A nanobody against a dynein light chain

The target is a dynein light chain from Bicosoecida, a group of single-celled flagellates. The site on it is made of strand residues and adjoining loops, with a helix along one edge.

The target sequence, possibly one domain of the protein, is: MGESAPVEWKHMWGAKVKWPSDLPDDMLEDAITVTRAALEGIEDWESEGDAVVDKLKKTFDEKWGPHWHAVVGTNFGSFVTHEARRFVYFYVADKAVLLFKAG

The starting nanobody is: QVQLVESGGGLVQAGGSLRLSCGASGTIFIFFYMGWYRQASGKQRELVASIYSDGITNYADSVKGRFTISRDNAKNTVYLQMNSLKPEDTAVYYCKAFDVDGDIPYDYWGQGTQVTVSS

This is the structural model for those sequences.
Amino acid sequence: MGESAPVEWKHMWGAKVKWPSDLPDDMLEDAITVTRAALEGIEDWESEGDAVVDKLKKTFDEKWGPHWHAVVGTNFGSFVTHEARRFVYFYVADKAVLLFKAG
Amino acid sequence: QVQLVESGGGLVQAGGSLRLSCGASGTIFIFFYMGWYRQASGKQRELVASIYSDGITNYADSVKGRFTISRDNAKNTVYLQMNSLKPEDTAVYYCKAFDVDGDIPYDYWGQGTQVTVSS
Repeated sequence: MGESAPVEWKHMWGAKVKWPSDLPDDMLEDAITVTRAALEGIEDWESEGDAVVDKLKKTFDEKWGPHWHAVVGTNFGSFVTHEARRFVYFYVADKAVLLFKAG
Repeated sequence: QVQLVESGGGLVQAGGSLRLSCGASGTIFIFFYMGWYRQASGKQRELVASIYSDGITNYADSVKGRFTISRDNAKNTVYLQMNSLKPEDTAVYYCKAFDVDGDIPYDYWGQGTQVTVSS
């Protein structure tokens, strides 16, 4: 997402989602739910943060078809090519999550 | 400009209760995420409970069923009700608030309040 226009955010299911989302609502709810559960399941972000994206990618590859990619961090930019309606950027707690399908 | 101030800590016997409060001053902004963290001597800071602006909550396994987080948006305050306290709950408890404005994330931490649970 570029920053040449004002950024909008929507709150849903305990996430702050960069709007407009390019992901169907059922997938979006699933991404948020899996991410919240994965973050709840770790005690130490510095040593366990990779488990969050591993869980999210594996869950999505199994349920929604292959070739999902996930990134989690505290603050980062991104510029990626993705399938239509298969891209979202959102916050859960203080973590930014990028999830998209490409390939 | 924004300050988080914790209160309600102290010394309590095992099995007792305490209620922590965290008030935000310097803003009328309602944060997307607020949480309580704790740090016992010699250990890493850990999440205890968190609450989102839409009311969704999360709890560490070690406190589920005993602690309750809530927020009062009118007072810009978050609370932690701690029941059935155990010596293992002894720690400095910190309040955190987080949000993102445009593309810039930011967070605030309080100074902490000591909770000591005697056996």

Numbering runs sequentially along each chain rather than by an antibody scheme. All structures and outcomes here are computer predictions, with no binding measured.

At the outset, the binder's F32 in CDR1 lies against the target's H11, G14, A15, K16 and Y91. CDR2 meets the target's loops at W13, G14 and A93, while CDR3 pairs charges with the target's K16, K18 and D94. We compare each variant with the parent sequence, meaning the best design so far. Mutations are always in the binder.

We begin with F32→R and Y33→M in CDR1, which come out far behind in the prediction. The model cannot place this binder with confidence. F32 had a broad footprint, and Y33 touched the target's A93. Arginine may be unwelcome beside the target's positive K16, but two rings go at once, so we cannot assign the blame.

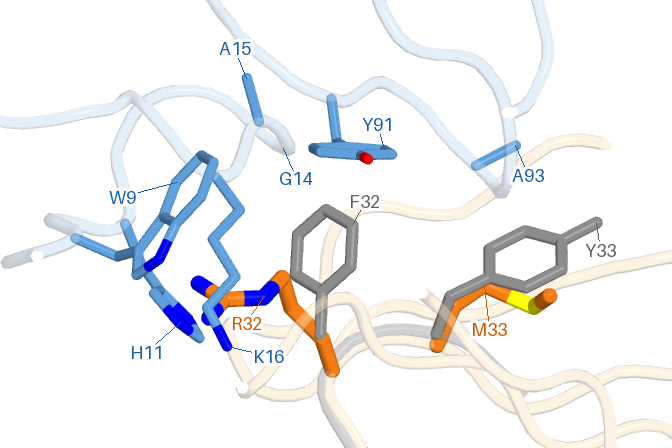
F32→R and Y33→M overlaid on the parent's pose near the target's H11, K16, Y91 and A93, with old side chains gray, new ones orange and target residues blue. Here and below, any dashes link polar atoms that lie close in one sampled model; the description keeps to bonds found in a majority of the models.

Y52→F, in CDR2, makes the nanobody less likely to bind, by the model. The ring still rests against the target's G14 and A93, but the hydrogen bond to the backbone of A93 is gone. Phenylalanine is tyrosine without its hydroxyl, so that bond appears to be worth keeping.

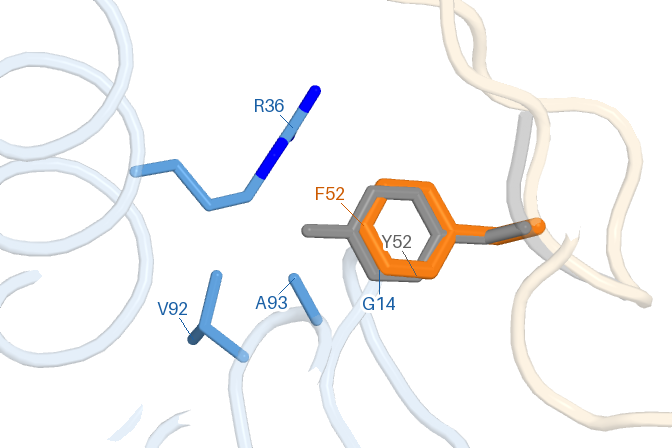
Y52→F beside the target's G14, R36, V92 and A93.

With F32→Y in CDR1 and D54→S in CDR2, the prediction falls far behind, and no reliable complex emerges. Tyrosine adds a hydroxyl to a closely surrounded ring, while serine may be too short to keep D54's hydrogen bond to the backbone of the target's G14. Either could be responsible.

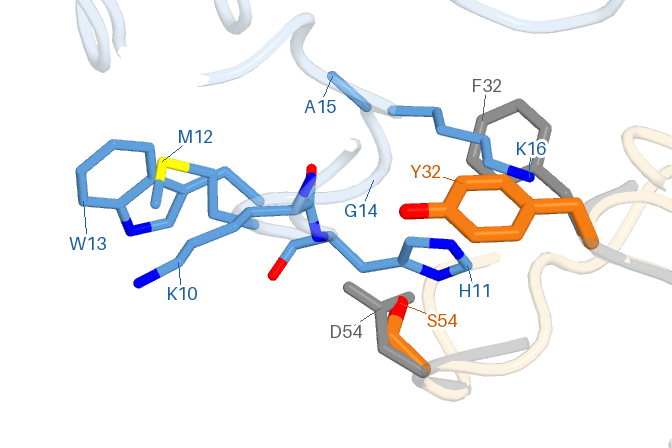
F32→Y and D54→S overlaid on the parent's pose, along the target's K10 to K16.

Next come I56→T in CDR2 and F98→L in CDR3, a pair the model finds much less likely to bind. Its placement on the target becomes uncertain. I56 touched the target's W13, and F98 covered Y91, A93 and D94. Both replacements offer less nonpolar surface, a plausible cost.

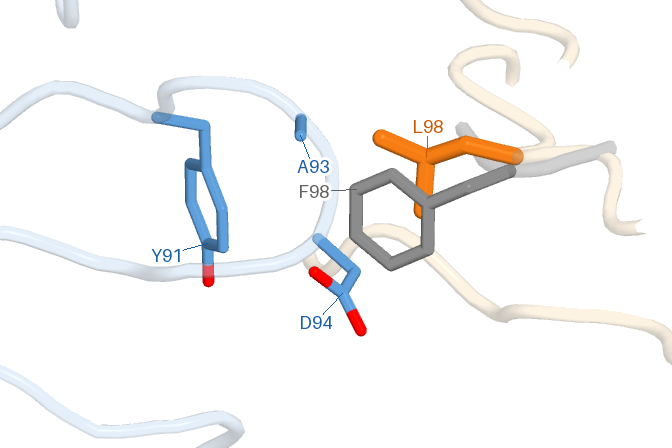
F98→L with the target's Y91, A93 and D94.

Y59→F in CDR2, together with K96→R in CDR3, comes out ahead in the prediction. Y59 only grazed the target's E40, and F59 has no lasting contact. R96 keeps lysine's contact and salt bridge with the target's D94, and the binder's F32 now also reaches A93. Arginine's broad charged group may suit the aspartate better, though neither mutation is tested alone. Both pass into the new parent sequence.

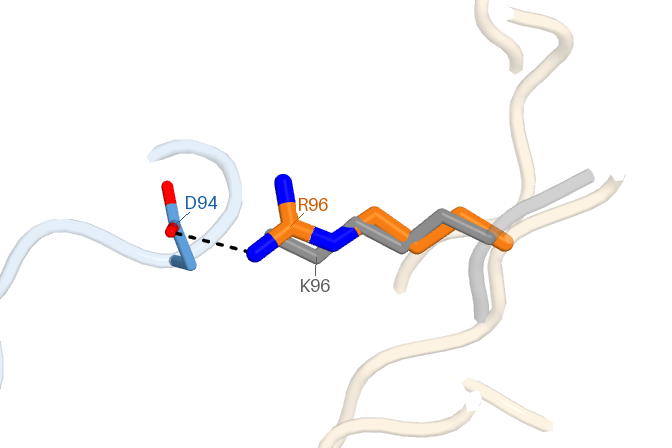
K96→R next to the target's D94.

Combining F32→W with Y52→H leaves the variant far behind in the prediction, with no dependable binding position. Tryptophan may be too bulky for the space F32 filled, and histidine may fall short of the target's A93 backbone, which Y52 bonded to. This pair cannot separate those possibilities.

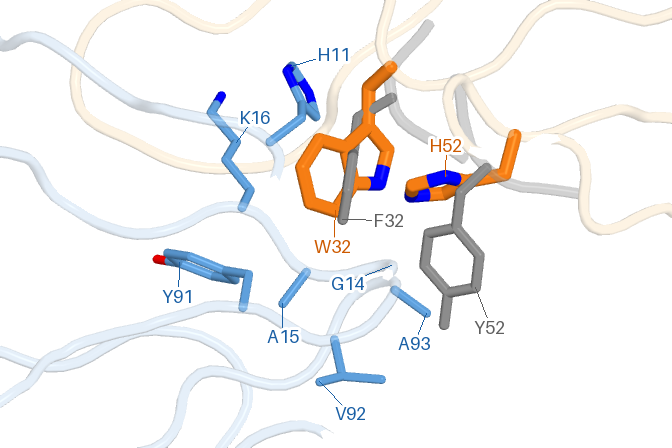
F32→W and Y52→H among the target's H11, G14, K16, Y91 and A93.

P105→G, in CDR3, comes out behind by the model. Proline only brushed the target's N75 and Y91, and glycine makes no steady contact. Elsewhere, the binder's G102 loses its backbone hydrogen bond to W9, D103 its salt bridge with K18, and I56 its contact with R36. Proline restricts a backbone and glycine frees it, so P105 probably helps hold the loop in shape.

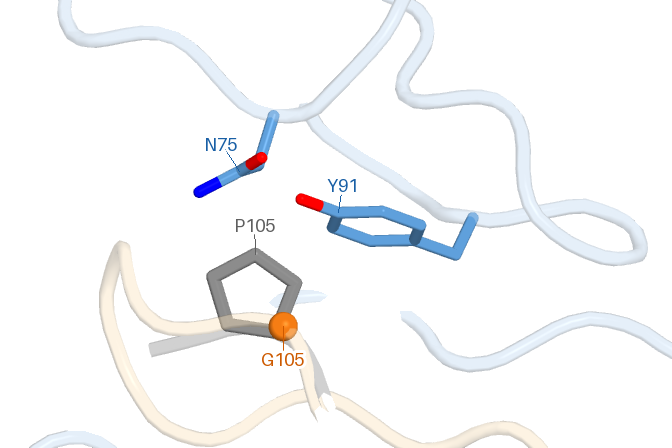
P105→G near the target's N75 and Y91.

By the model, R96→N is much less likely to bind. Asparagine is short and neutral, so it cannot make arginine's salt bridge with the target's D94, and the complex is no longer confidently predicted. Since both lysine and arginine make that bridge, a long, positive side chain seems to be what matters.

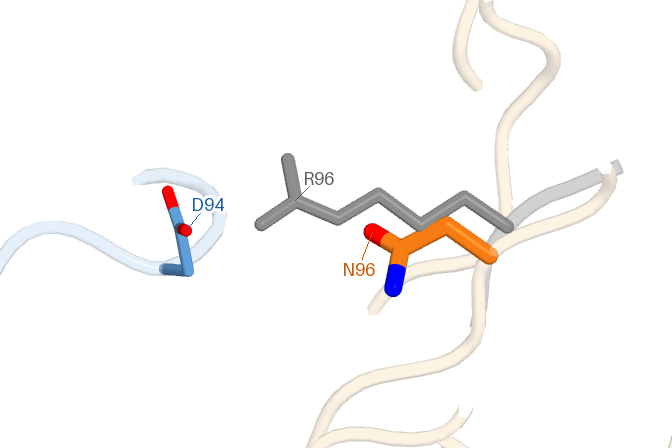
R96→N with the target's D94.

Y52→F returns, now with P105→S, and the variant lands far behind in the prediction. The model settles on no clear pose. The hydroxyl that bonded to the target's A93 is removed, as is the proline near N75 and Y91. Each position has already shown a cost when changed alone, so the losses may compound.

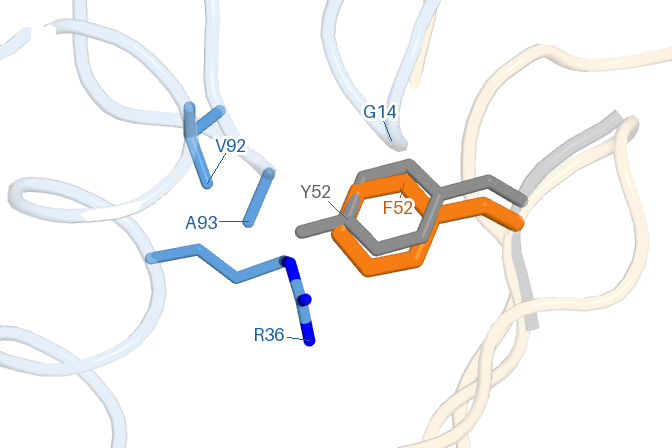
Y52→F near the target's G14, R36, V92 and A93.

D99→I, in CDR3, is far less likely to bind, according to the model. Aspartate formed a salt bridge with the target's K16, and isoleucine offers that lysine only hydrocarbon. With this single change the predicted pose becomes unreliable, suggesting that the charge pair is an anchor.

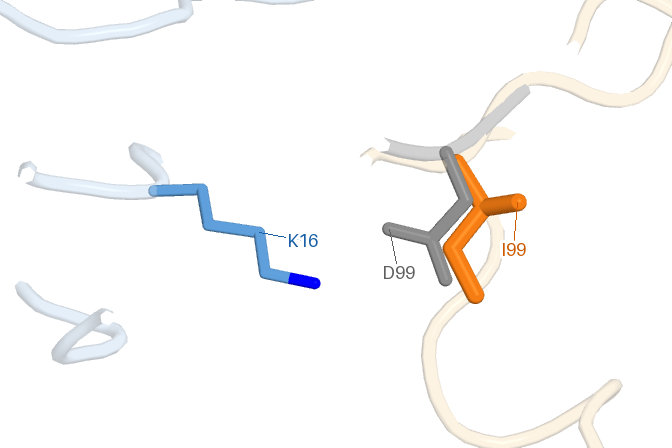
D99→I beside the target's K16.

Now take Y33→D, which comes out far behind in the prediction and cannot be placed with any assurance. Tyrosine lay against the target's A93, whose methyl group is a poor partner for a carboxylate. The new negative charge may also clash with the neighbouring D94 of the target.

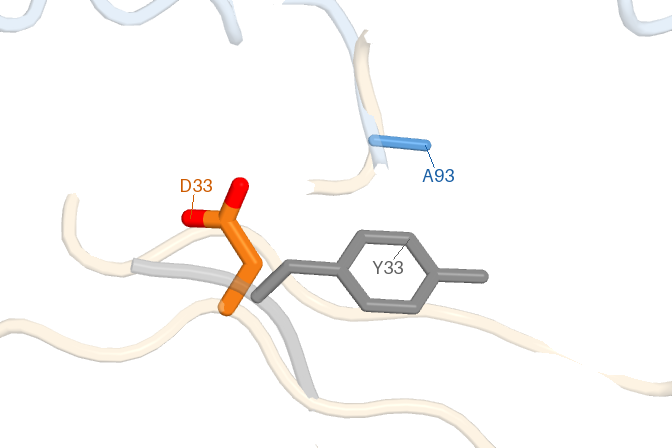
Y33→D overlaid on the parent's pose at the target's A93.

Two CDR2 mutations, D54→E and N58→D, together put the variant far behind, with the modelled arrangement in doubt. In the parent sequence, D54 hydrogen bonds to the backbone of the target's W13 and G14, and N58 rests against E40. Glutamate may overshoot those bonds, and aspartate may be repelled by E40.

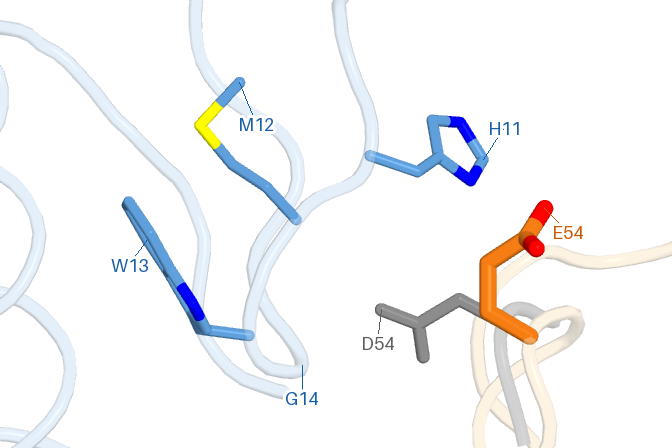
D54→E overlaid on the parent's pose, by the target's H11, M12, W13 and G14.

For F32→Q with I56→T, the model again makes binding much less likely, and it finds no convincing fit. Glutamine replaces the ring beside the target's A15 and K16 with a flexible chain. Threonine shrinks a side chain that met W13, G14 and R36. I56→T has now appeared in two losing pairs, but never by itself.

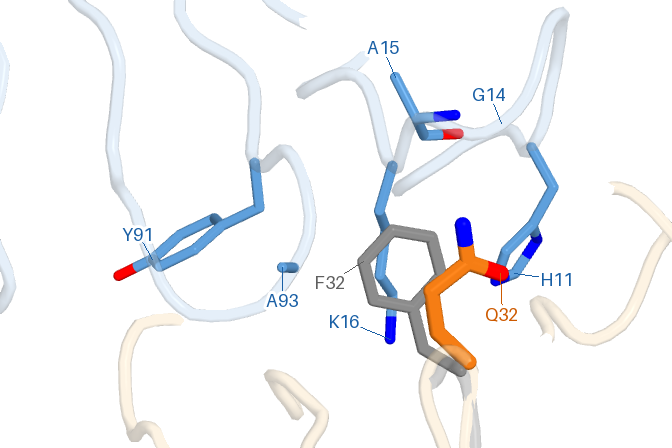
F32→Q among the target's H11, G14, A15, K16, Y91 and A93.

G102→L, in CDR3, trails the parent sequence by a wide margin in the prediction. Glycine made a backbone hydrogen bond to the target's W9, which leucine merely skims, and the binder's I56 loses contact with R36. Glycine permits backbone angles that leucine disfavors, so the loop's shape may matter more than the bond itself.

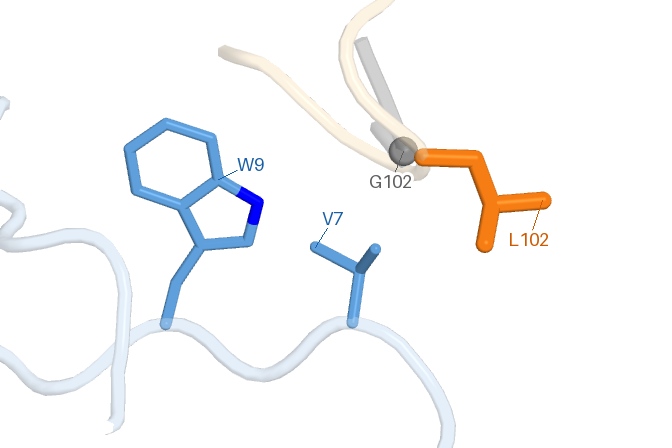
G102→L near the target's V7 and W9.

Pairing Y33→L with D99→Y gives a variant much less likely to bind, by the model, and no trustworthy pose. It gives up both the ring against the target's A93 and the salt bridge with K16. Losing D99 was costly on its own, so we learn little about leucine at position 33.

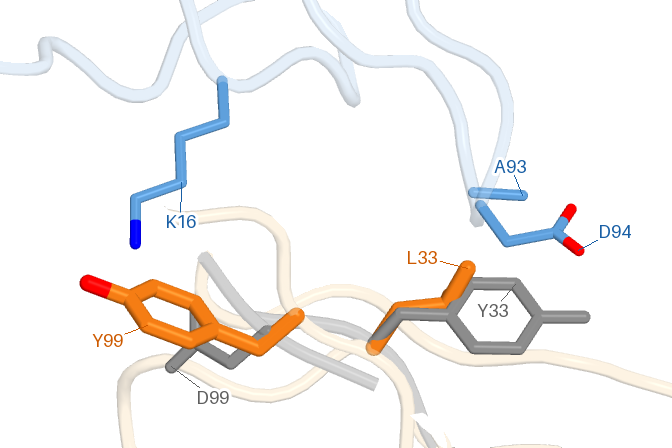
Y33→L and D99→Y overlaid on the parent's pose near the target's K16, A93 and D94.

F32→H comes out ahead in the prediction. Histidine stays against the target's A15 and K16, lets go of H11, G14 and Y91, and turns the contact with A93 into a hydrogen bond to its backbone. The binder's G102 also loses its bond to W9. A compact ring with a well-placed polar atom apparently outweighs those losses. The other replacements here all came with a second mutation, so their own effects remain unclear. H32 joins the parent sequence.

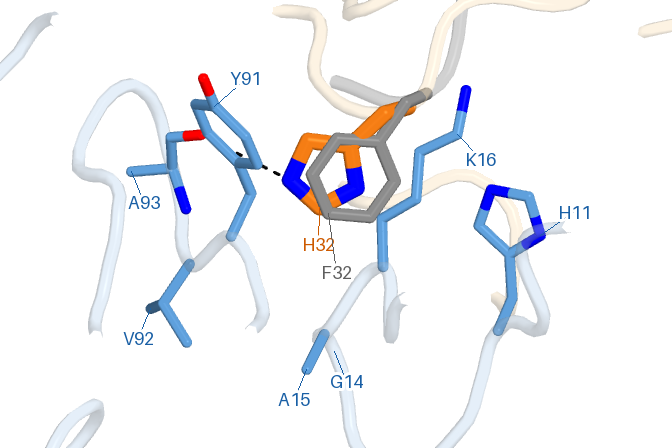
F32→H with the target's H11, G14, A15, K16, Y91, V92 and A93.

Y33→F in CDR1 plus S53→L in CDR2 comes out about level in the prediction. Phenylalanine keeps the contact with the target's A93, and leucine settles against H11, which serine by now hardly reached. The hydroxyl at position 33 looks dispensable, unless the two effects cancel. Neither mutation is carried forward.

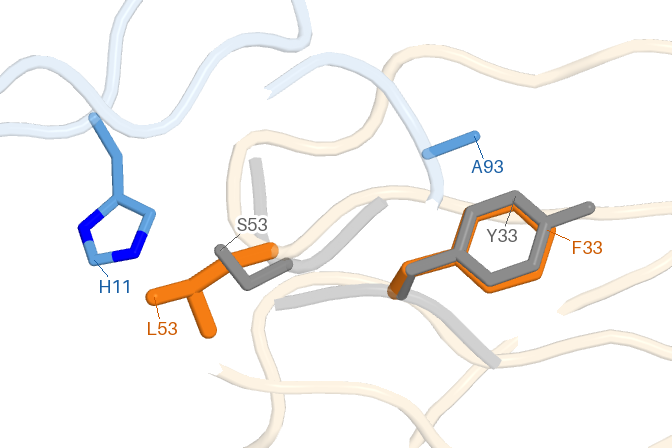
Y33→F and S53→L with the target's A93 and H11.

With I56→K, the model judges binding far less likely. Lysine still touches the target's G14 and R36, as isoleucine did, but brings a positive charge close to that arginine. The binder's Y52 loses its own contact with R36, and although G102 regains its bond to W9, repulsion probably dominates.

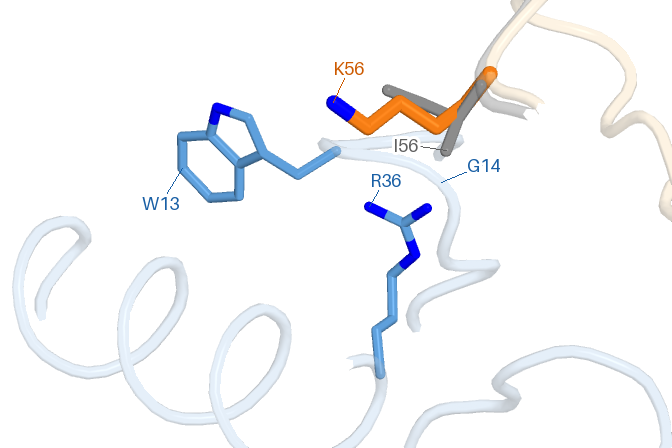
I56→K beside the target's W13, G14 and R36.

Y52→H, this time alone, falls far behind in the prediction, leaving the pose unresolved. Tyrosine lay against the target's G14, R36, V92 and A93 and bonded to the A93 backbone. Phenylalanine kept the ring and lost the bond; the smaller histidine probably preserves neither the same coverage nor the reach.

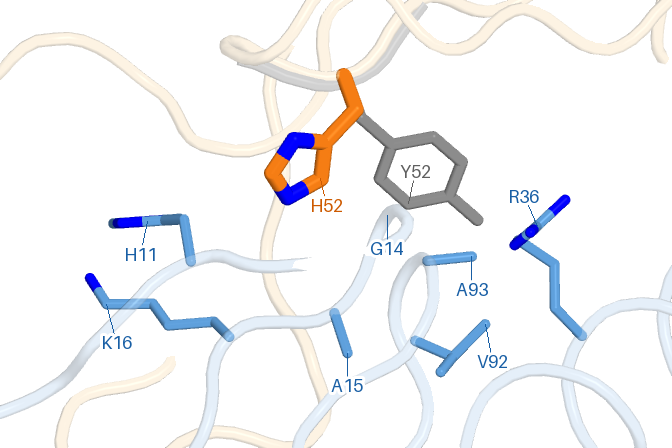
Y52→H overlaid on the parent's pose near the target's G14, R36, V92 and A93.

The best design overall carries F32→H, Y59→F and K96→R. It comes out far ahead of the start in the prediction, and its interface is modelled with confidence.

Its sequence is: QVQLVESGGGLVQAGGSLRLSCGASGTIFIFHYMGWYRQASGKQRELVASIYSDGITNFADSVKGRFTISRDNAKNTVYLQMNSLKPEDTAVYYCRAFDVDGDIPYDYWGQGTQVTVSS

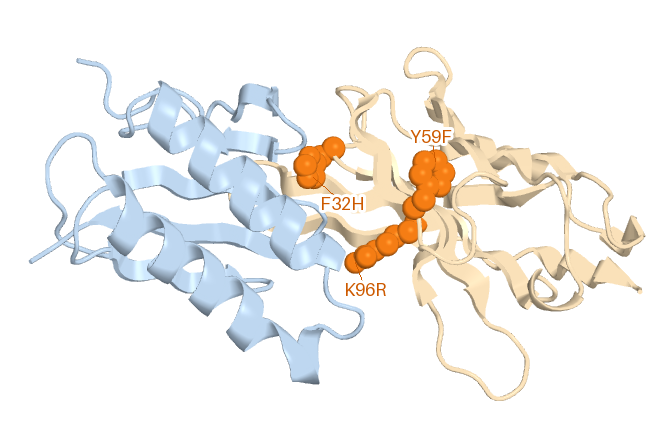
The final complex, with the target pale blue, the binder pale orange and side chains that differ from the start as orange spheres.

So what does this target want? The predictions favor a binder that surrounds the target's A93, with histidine at 32 and tyrosine at 52 hydrogen bonding to its backbone, and an aromatic ring at 33 beside it. They also favor complementary charges: a long, positive side chain at 96 for the target's D94, and aspartate at 99 for K16.

The binder's D103 pairs with the target's K18, V100 meets W9, K16 and Y91, and F98 covers Y91, A93 and D94. In CDR2, D54 bonds to the backbone of W13 and G14, and the uncharged I56 lies against R36. Of these, only I56 is tested alone. The binder's D107 remains near the target's D94, a like-charge pairing left unexplored.

The predictions argue against a positive charge at 56, a negative one at 33, removing the charges at 96 or 99, and trimming Y52. They also favor keeping G102 and P105, which make little direct contact in the final design but appear to shape CDR3 for this surface.